# Mutational analysis of a minibinder against a MaoC-like domain-containing protein

The target is a MaoC-like domain-containing protein from *Negativicoccus succinicivorans*.

Target sequence: MHSLYKTACRLETGLTAEVVIGRLRLMLTPATSHAEVRTRRNAATVTVSDTTGTLVMTLLAGAPHPHAEHTEAIPQNALPWRSFSVDEVHAFVDAMDDTNPIHHGNCPVVPGYQMLTAWLQDHRDVVSCDMRFHHAVKSNTLIYLITDGTMVQAYTAFGLAFTLSFKKGVAK

Starting binder sequence: METPKEILKRMYDFQKKNGAKGSYRDVLIDMFEEDELTDDEFDQYYKVLFGEDEEVLNKFEKLAEKYR

This is the structural model for those sequences.
Amino acid sequence: MHSLYKTACRLETGLTAEVVIGRLRLMLTPATSHAEVRTRRNAATVTVSDTTGTLVMTLLAGAPHPHAEHTEAIPQNALPWRSFSVDEVHAFVDAMDDTNPIHHGNCPVVPGYQMLTAWLQDHRDVVSCDMRFHHAVKSNTLIYLITDGTMVQAYTAFGLAFTLSFKKGVAK
Amino acid sequence: METPKEILKRMYDFQKKNGAKGSYRDVLIDMFEEDELTDDEFDQYYKVLFGEDEEVLNKFEKLAEKYR
């Protein structure tokens, strides 16, 4: 599955501003080799497929990065999951050839795909995911999860960071 | 140029027609992926929904309660 993201990071999107992922879909059904970028003025869709599966990312640029000016209470039923260290983020983006500046430096934003792959390591029966990102997660920020059926909500002290819906299957 | 009320109505109609669920930010991404909006419309909707103008966001959220 790292091959999909590494390929996606190498594609030219034509977006000139800093980009964030608004939505990320991963389908773990083997597919033919394909890479496609559809770019509009301030958004793009990147599609990459191979024998691992298909990755689709919707990228957003040219708009203010939303930030939480106020801390928010974490729901009482949310369970601590993990944080990502600066070193973990740098190692991941170096391995993936991810040059987005927000992931480099002293307090990097954790890549959405890095959080997904970490979650999948504990959910190996999942065959597809649909993630939607609401605000950035900085390194060393503790993430809390609520799982309800096939929906995961991820919170930090700054509110809902992302949702993840998933489907389970039997790996071939 | 659409008003926030007109934006909300169009997004609501799209959501109902397509059976989509989620926030209006999610609906905007869905509309982009379905090629529903021009570049100018997307930029306008994006500024309303992802922008830092809390007065505009609060007005939009109040109007959105009428359509839920």
């Amino acid at each position: 599955m790292h091959s999909l993201y590494k390929t996606a990071c190498r594609l030219e999107t034509g977006l000139t501003a800093e980009v964030v992922i608004g939505r990320l879909r991963l389908m773990l059904t083997p597919a033919t080799s394909h890479a496609e970028v559809r770019t509009r003025r301030n958004a793009a869709t990147v599609t990459v497929s191979d024998t691992t599966g298909t990755l689709v990312m919707t990228l957003l640029a040219g708009a203010p990065h939303p930030h939480a000016e106020h801390t928010e209470a974490i729901p009482q039923n949310a369970l601590p999951w993990r944080s990502f260290s600066v070193d973990e983020v740098h190692a991941f983006v170096d391995a993936m050839d991810d040059t987005n500046p927000i992931h480099h430096g002293n307090c990097p934003v954790v890549p959405g795909y890095q959080m997904l792959t970490a979650w999948l390591q504990d959910h190996r029966d999942v065959v597809s995911c649909d993630m939607r990102f609401h605000h950035a997660v900085k390194s060393n920020t503790l993430i809390y999860l609520i799982t309800d059926g096939t929906m995961v909500q991820a919170y930090t002290a700054f509110g809902l960071a992302f949702t993840l819906s998933f489907k389970k299957g039997v790996a071939k | 140029m659409e008003t926030p009320k007109e934006i909300l109505k169009r997004m609501y109609d799209f959501q109902k027609k397509n059976g989509a669920k989620g926030s209006y930010r999610d609906v905007l991404i869905d509309m982009f992926e379905e090629d529903e909006l021009t570049d100018d419309e997307f930029d306008q909707y994006y500024k309303v929904l992802f922008g830092e103008d809390e007065e505009v966001l609060n007005k939009f959220e109040k109007l959105a309660e009428k359509y839920r």

All structures and binding effects are predicted, not measured, and may be mistaken.

## 1. E52D

E52D is predicted to match the parent sequence, which is the starting binder. The binder's Glu52 lies in a loop against target Pro64, whereas the shorter aspartate rests on His65. Binder Tyr46 also trades packing on target Ala63 for a hydrogen bond to the Ala61 backbone. These exchanges appear to balance, and the mutation is not kept.

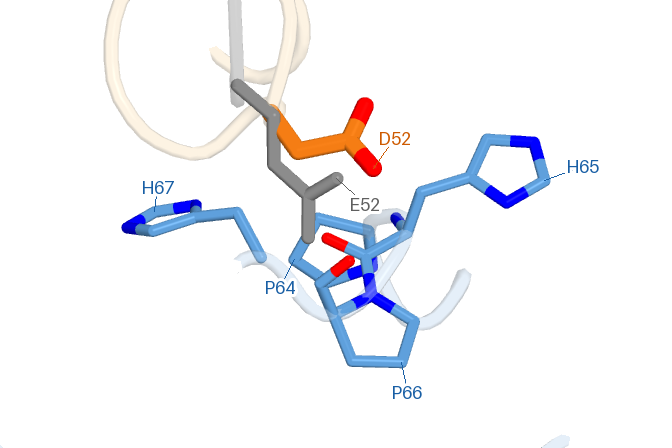
E52D near target Pro64, His65, Pro66 and His67, with the old side chain in gray, the new one in orange and target residues in blue. Dashes in these pictures mark polar contacts in a single prediction; the text follows the consensus of the predictions, so the two can differ.

## 2. E52K

The E52K variant keeps its predicted affinity. Like aspartate, lysine moves the contact from target Pro64 to His65. Tolerance of a charge reversal suggests that charge matters little at this loop position. The parent sequence is unchanged.

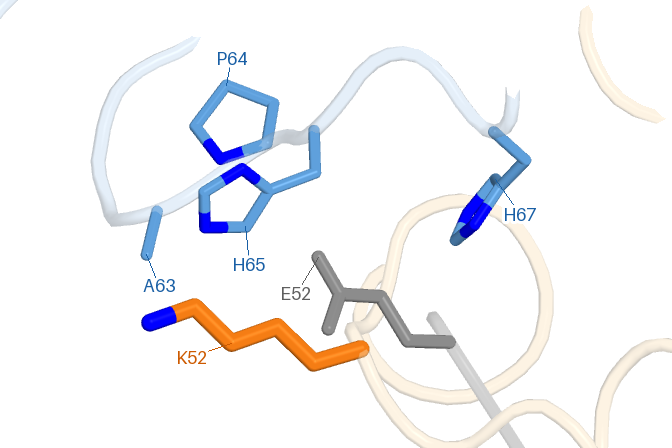
E52K beside target Ala63, Pro64, His65 and His67.

## 3. I29M and D30S

With I29M and D30S in place, the binder is predicted to fall far below the parent sequence. In helix 2, methionine preserves the packing of Ile29 on target Gly22 and Thr58 but exchanges Arg23 for Leu60. Asp30 forms salt bridges with target Arg23 and Arg132, which the neutral serine only grazes. Binder Asp39 also stops packing on target Arg41. Lost charge pairing is a plausible cause, although the mutations are not separated. Both are discarded.

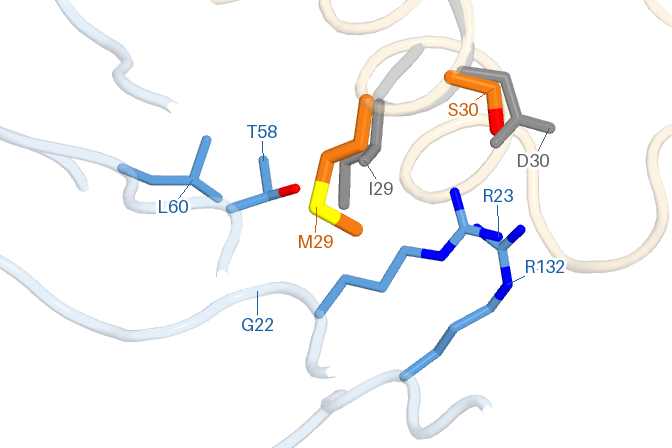
I29M and D30S with target Gly22, Arg23, Thr58, Leu60 and Arg132.

## 4. D35M and E52W

Modelling D35M with E52W suggests poorer binding to the target. The binder's loop residue Asp35 pairs with target Arg38 and Arg40, while methionine merely packs on Arg38. Trp52 leaves target Pro64 without finding a stable partner, and the backbone of binder Phe32 loses its hydrogen bond to target Arg38. Earlier tolerance at position 52 points toward the missing Asp35 charge, but the bulky tryptophan may also contribute. Neither is kept.

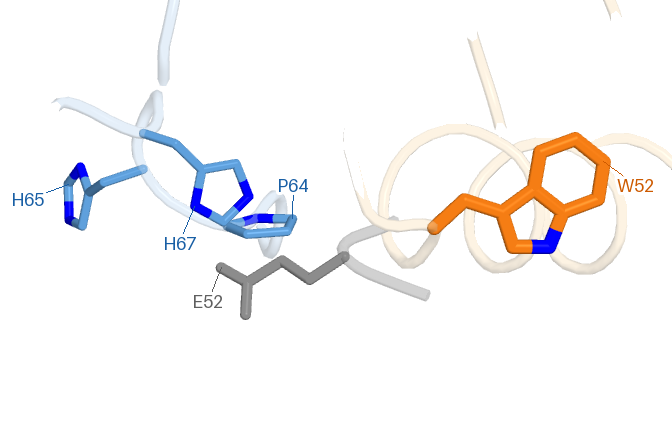
E52W near target Pro64, His65 and His67.

## 5. F42I

F42I likely gives a far poorer binder than the parent sequence. Phe42, in helix 3, packs on target Ala43. The isoleucine variant cannot be placed on the target with confidence, so its contacts are unknown. A smaller, β-branched side chain may fail to fill the space of the ring, either at the interface or within the binder. Phe42 stays.

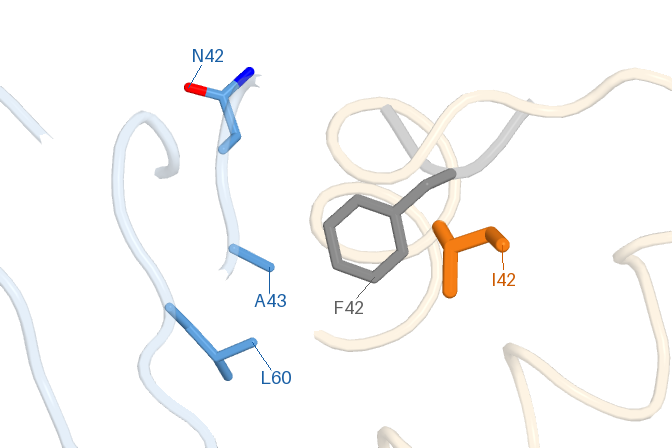
F42I, laid onto the earlier design's pose, with target Asn42, Ala43 and Leu60.

## 6. E33T and D40Y

Together, E33T and D40Y are predicted to underperform the parent sequence by a wide margin. Thr33 retains the hydrogen bond from Glu33 to target Thr58 but cannot form its salt bridges with target Arg23 and Arg25. In helix 3, Tyr40 has no lasting contact to replace the pairing of Asp40 with target Arg41. Among other shifts, the backbone of binder Asp26 loses its hydrogen bond to target Arg132. Removing acids from an arginine-rich surface probably explains the decline, and the pair is dropped.

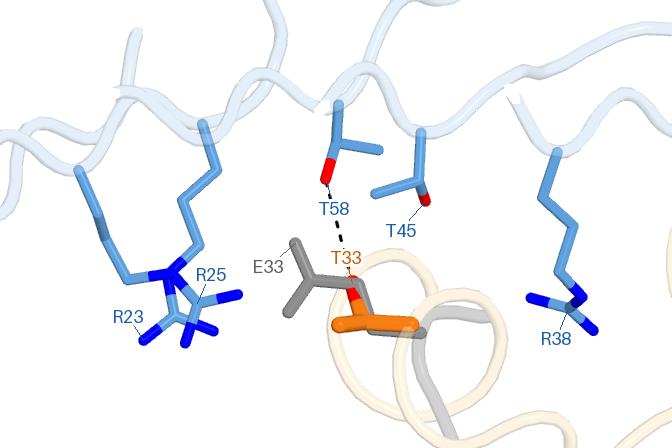
E33T with target Arg23, Arg25, Arg38, Thr45 and Thr58.

## 7. F32L and E33Q

The F32L/E33Q variant loses predicted affinity. Phe32, in helix 2, packs on target Arg40, Ala43, Ala44 and Thr58. Leucine reaches only Arg40 and Ala43, and the backbone hydrogen bond to target Arg38 disappears. Gln33 hydrogen-bonds to target Arg23 and Thr58 but lacks the charge for salt bridges. Either reduced packing or lost charge could be responsible, and neither mutation is kept.

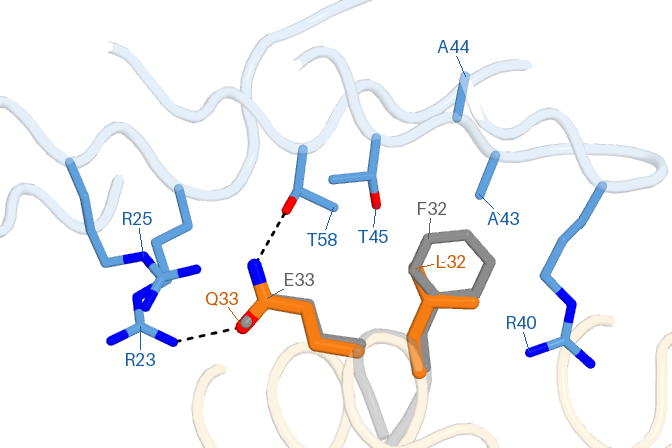
F32L and E33Q with target Arg23, Arg25, Arg40, Ala43, Ala44, Thr45 and Thr58.

## 8. Y46T and F50L

With Y46T and F50L in place, the binder is expected to match the parent sequence. Both positions lie in helix 3. Tyr46 packs on target Leu60 and Ala63, whereas threonine just brushes Ala63. Phe50 only skims target Leu60 and Pro64, while leucine settles on Pro64, which binder Glu52 releases. A gain at one position may offset a loss at the other. The parent sequence stands.

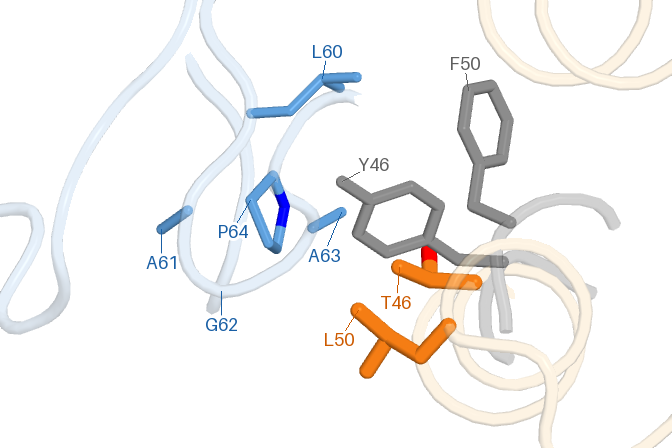
Y46T and F50L with target Leu60, Ala61, Gly62, Ala63 and Pro64.

## 9. F50Y and E54K

Modelling F50Y with E54K suggests better binding to the target. Tyrosine turns the glancing contacts of Phe50 into packing on target Leu60 and Pro64, nonpolar surfaces that suit an aromatic ring. In helix 4, Glu54 has no stable partner, but lysine lightly contacts target Glu69 and His70, where a positive charge may be more compatible. Binder Glu33 also gains packing on target Arg23. The gain cannot be assigned to either mutation alone, and both enter the new parent sequence.

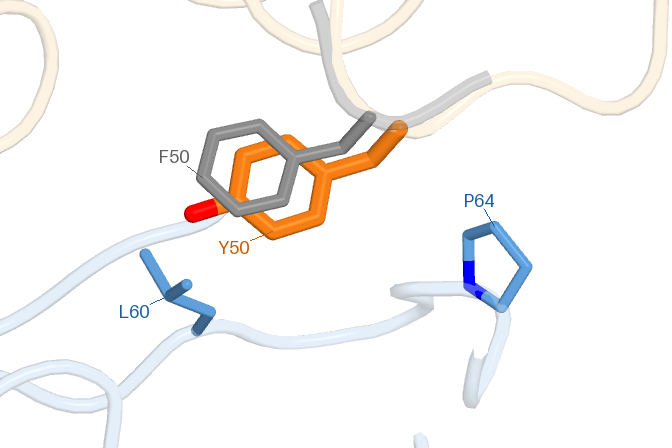
F50Y with target Leu60 and Pro64.

## 10. S23T and L37E

S23T with L37E likely yields a far poorer binder than the parent sequence. The binder's loop residues Ser23 and Leu37 lie at the fringe of target His134 and Arg40, respectively. No reliable bound arrangement emerges for the variant, and such faint contacts do not explain the result. The mutations may instead disturb the binder's own loops. Both are discarded.

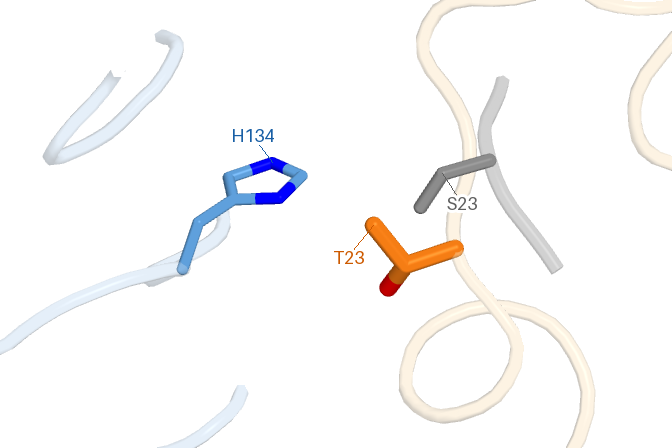
S23T near target His134.

## 11. Y46W and Y50R

Y46W with Y50R is predicted to perform on a level with the parent sequence. Trp46 keeps the packing on target Leu60 and gives up Ala63 but hydrogen-bonds to the Ala61 backbone. Arg50 replaces the tyrosine's packing with light contacts to target Ala61, Gly62, Pro64 and His65. Binder Asp39 also loses its salt bridge to target Arg40. This part of helix 3 appears to accept quite different side chains, but the pair is not adopted.

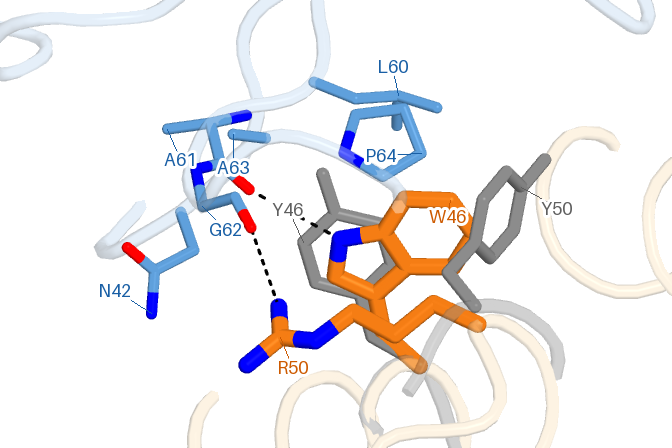
Y46W and Y50R with target Asn42, Leu60, Ala61, Gly62, Ala63 and Pro64.

## 12. L57F

The L57F variant retains its predicted affinity. Neither leucine nor phenylalanine at this helix 4 position contacts the target consistently, which fits the neutral result. Leu57 remains.

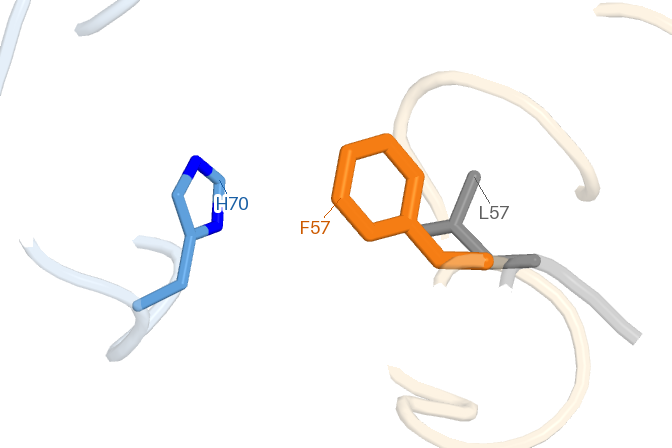
L57F near target His70.

## 13. E61L

With E61L in place, the binder is predicted to outperform the parent sequence. Glu61, in helix 4, has no persistent contact, whereas leucine packs on target Glu69. Binder Ser23 gains a hydrogen bond to that same glutamate, and binder Arg25 and Tyr46 gain packing on target Pro66 and Ala61, respectively. Removing a negative charge near Glu69 may relieve repulsion and let this target loop settle against the binder. E61L joins F50Y and E54K in the parent sequence.

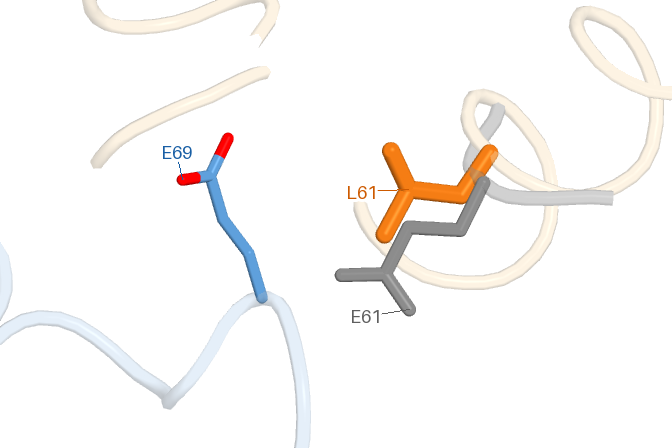
E61L with target Glu69.

## 14. Y24R and Y50I

Modelling Y24R with Y50I suggests much poorer binding to the target. Tyr24, in helix 2, grazes target Glu69, and arginine makes no stable contact despite its complementary charge. Tyr50, which now packs on target Leu60 and Pro66, gives way to an isoleucine resting on Pro64. Binder Arg25 loses its packing on target Pro66 and Glu69 and shifts its hydrogen bond from the backbone of His67 to that of Phe133. A weakened hold on this target loop may underlie the decline, though either mutation could cause it. Neither is kept.

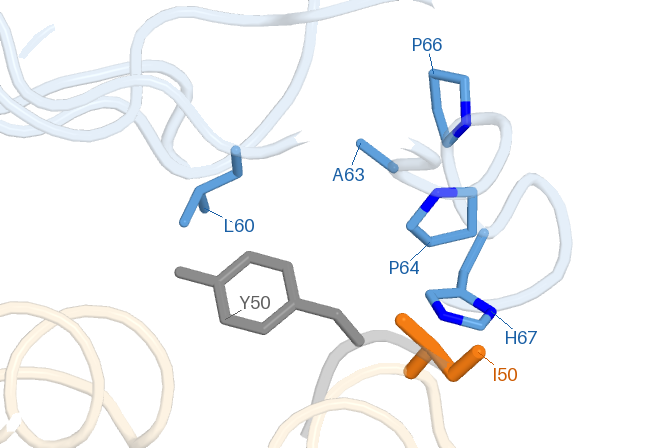
Y50I with target Leu60, Ala63, Pro64, Pro66 and His67.

## 15. Y46K and L57F

Y46K with L57F likely makes a poorer binder than the parent sequence. Lys46 preserves the tyrosine's hydrogen bond to the backbone of target Ala61 but not its packing on Asn42, Leu60, Ala61 and Ala63. Leu57 packs on target His67 in the current parent sequence, and phenylalanine loses that contact. Binder Arg25 and Asp26 gain hydrogen bonds to target His134, apparently without making up the deficit. The pair is dropped.

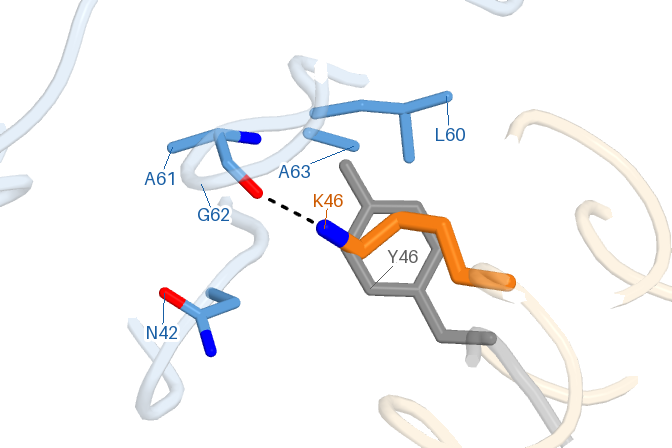
Y46K with target Asn42, Leu60, Ala61, Gly62 and Ala63.

## 16. Y46K

Y46K alone is predicted to match the parent sequence. Lysine again keeps only the hydrogen bond to the backbone of target Ala61. New bonds from binder Arg25 and Asp26 to target His134, and packing of binder Ile29 on target Leu60, may compensate. The comparison implicates L57F in the decline of variant 15, at least alongside Lys46. L57F is neutral in variant 12, where Leu57 has no contact to lose, so a mutation's cost can evidently depend on the surrounding sequence. Tyr46 is retained.

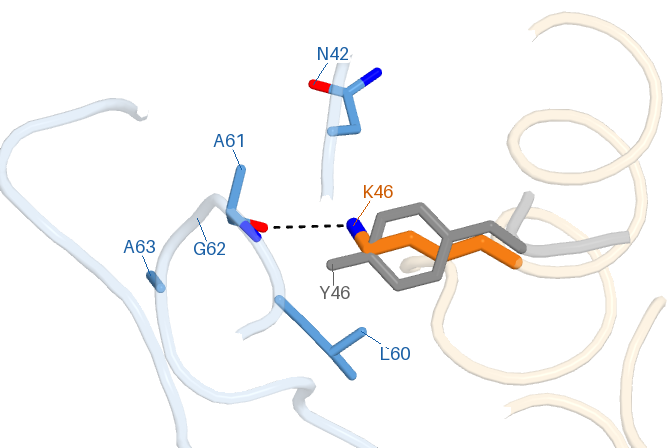
Y46K beside target Asn42, Leu60, Ala61, Gly62 and Ala63.

## 17. G51Y and L61R

The G51Y/L61R variant loses predicted affinity. The binder's loop residue Gly51 only brushes target His67, while tyrosine packs on target Ala63 and hydrogen-bonds to the Gly62 and Ala63 backbone. Arg61 merely grazes target Glu69, forming no salt bridge to replace the leucine's packing. Binder Glu52 and Lys54 also lose their contacts with target His67. Both the loss of a flexible glycine and the loss of leucine are possible causes, and neither mutation is kept.

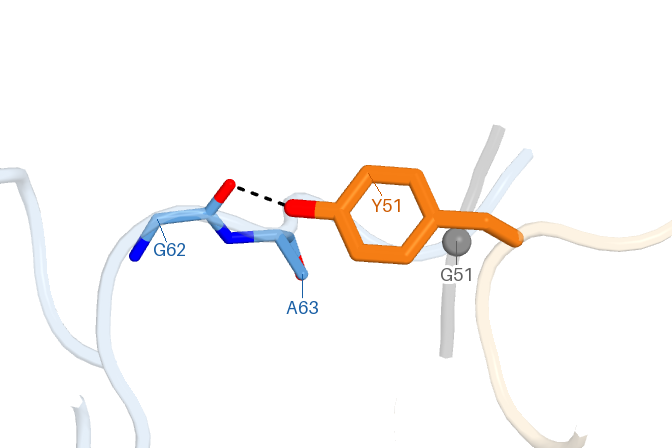
G51Y with target Gly62 and Ala63.

## 18. R25A

With R25A in place, the binder is expected to underperform the parent sequence. The binder's Arg25, in helix 2, packs on target Pro66 and Glu69, hydrogen-bonds to the His67 backbone and bonds to Glu69 through its own backbone. Alanine only packs on His67. Binder Tyr46 also loses packing on target Asn42, Ala61 and Ala63. This single mutation suggests that arginine's reach and hydrogen-bond donors help secure the target loop. Arg25 stays.

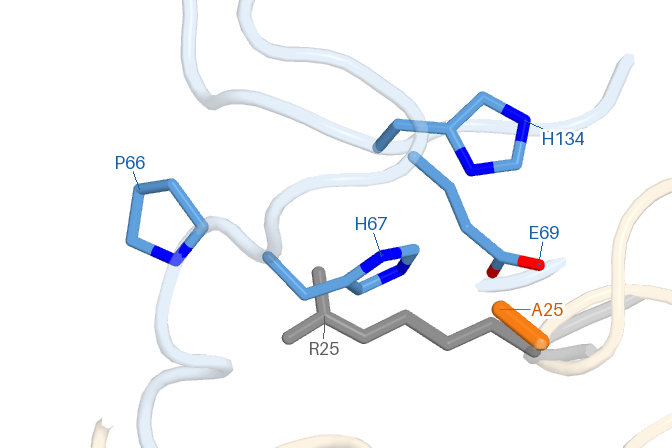
R25A with target Pro66, His67, Glu69 and His134.

## 19. E33D and L57E

Modelling E33D with L57E suggests weaker binding to the target. Asp33 maintains the salt bridges with target Arg23 and Arg25 and the hydrogen bond to Thr58, but no longer packs on Arg23. Glu57 loses the leucine's contact with target His67. The binder shifts on the target, and its Ser23 and Arg25 lose contacts with target Glu69 and, for Arg25, the His67 backbone. The shorter acid or the added charge in helix 4 could drive this movement. Both mutations are discarded.

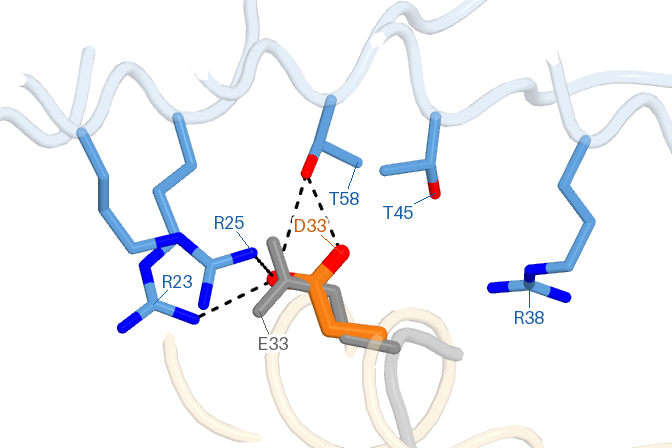
E33D with target Arg23, Arg25, Arg38, Thr45 and Thr58.

## Final design

The best design is variant 13, which carries F50Y, E54K and E61L. It is predicted to bind far better than the starting binder, and its interface is modelled with confidence.

Final binder sequence: METPKEILKRMYDFQKKNGAKGSYRDVLIDMFEEDELTDDEFDQYYKVLYGEDKEVLNKFLKLAEKYR

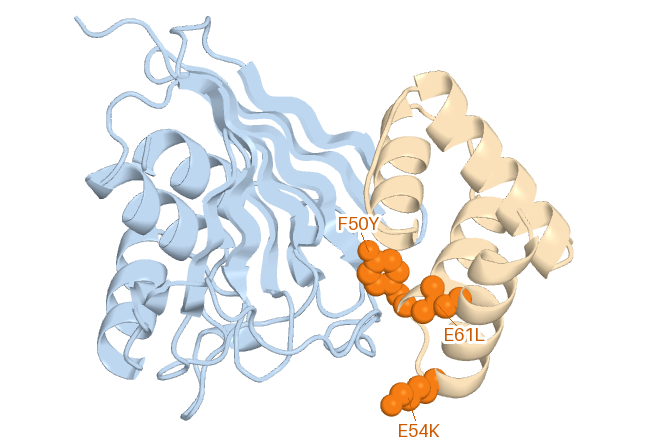
The final complex, with the target in pale blue, the binder in pale orange and the side chains that differ from the start as orange spheres.

## What the predictions favor

The predictions favor an acidic face opposite the target's arginines. Binder Asp30 pairs with target Arg23 and Arg132, Glu33 with Arg23 and Arg25, Asp35 with Arg38 and Arg40, Asp39 with Arg40, and Asp40 and Asp43 with Arg41. Every variant that neutralizes one of these acids fares worse, although each carries a second mutation.

Among these charges, the models favor nonpolar packing: binder Ile29 on target Gly22, Arg23 and Thr58, and the rings of binder Phe32 and Phe42 around target Ala43. The evidence is most direct for Phe42, where isoleucine alone is highly damaging.

The target loop from Pro66 to Glu69 appears to need different chemistry. It is best served by a long hydrogen-bond donor at binder position 25, leucines at 57 and 61, and Tyr50 and Lys54, which improve the prediction as a pair. Binder position 46 accepts lysine, and position 52 accepts either charge in the starting sequence.

The changes to avoid are removing the arginine-facing acids, shrinking binder Phe32, Phe42 or Arg25, and placing acids in helix 4 near target Glu69. Binder Ser23, Tyr24 and Leu37 also warrant caution, since variants that alter them are predicted to be far poorer despite the faint contacts being replaced.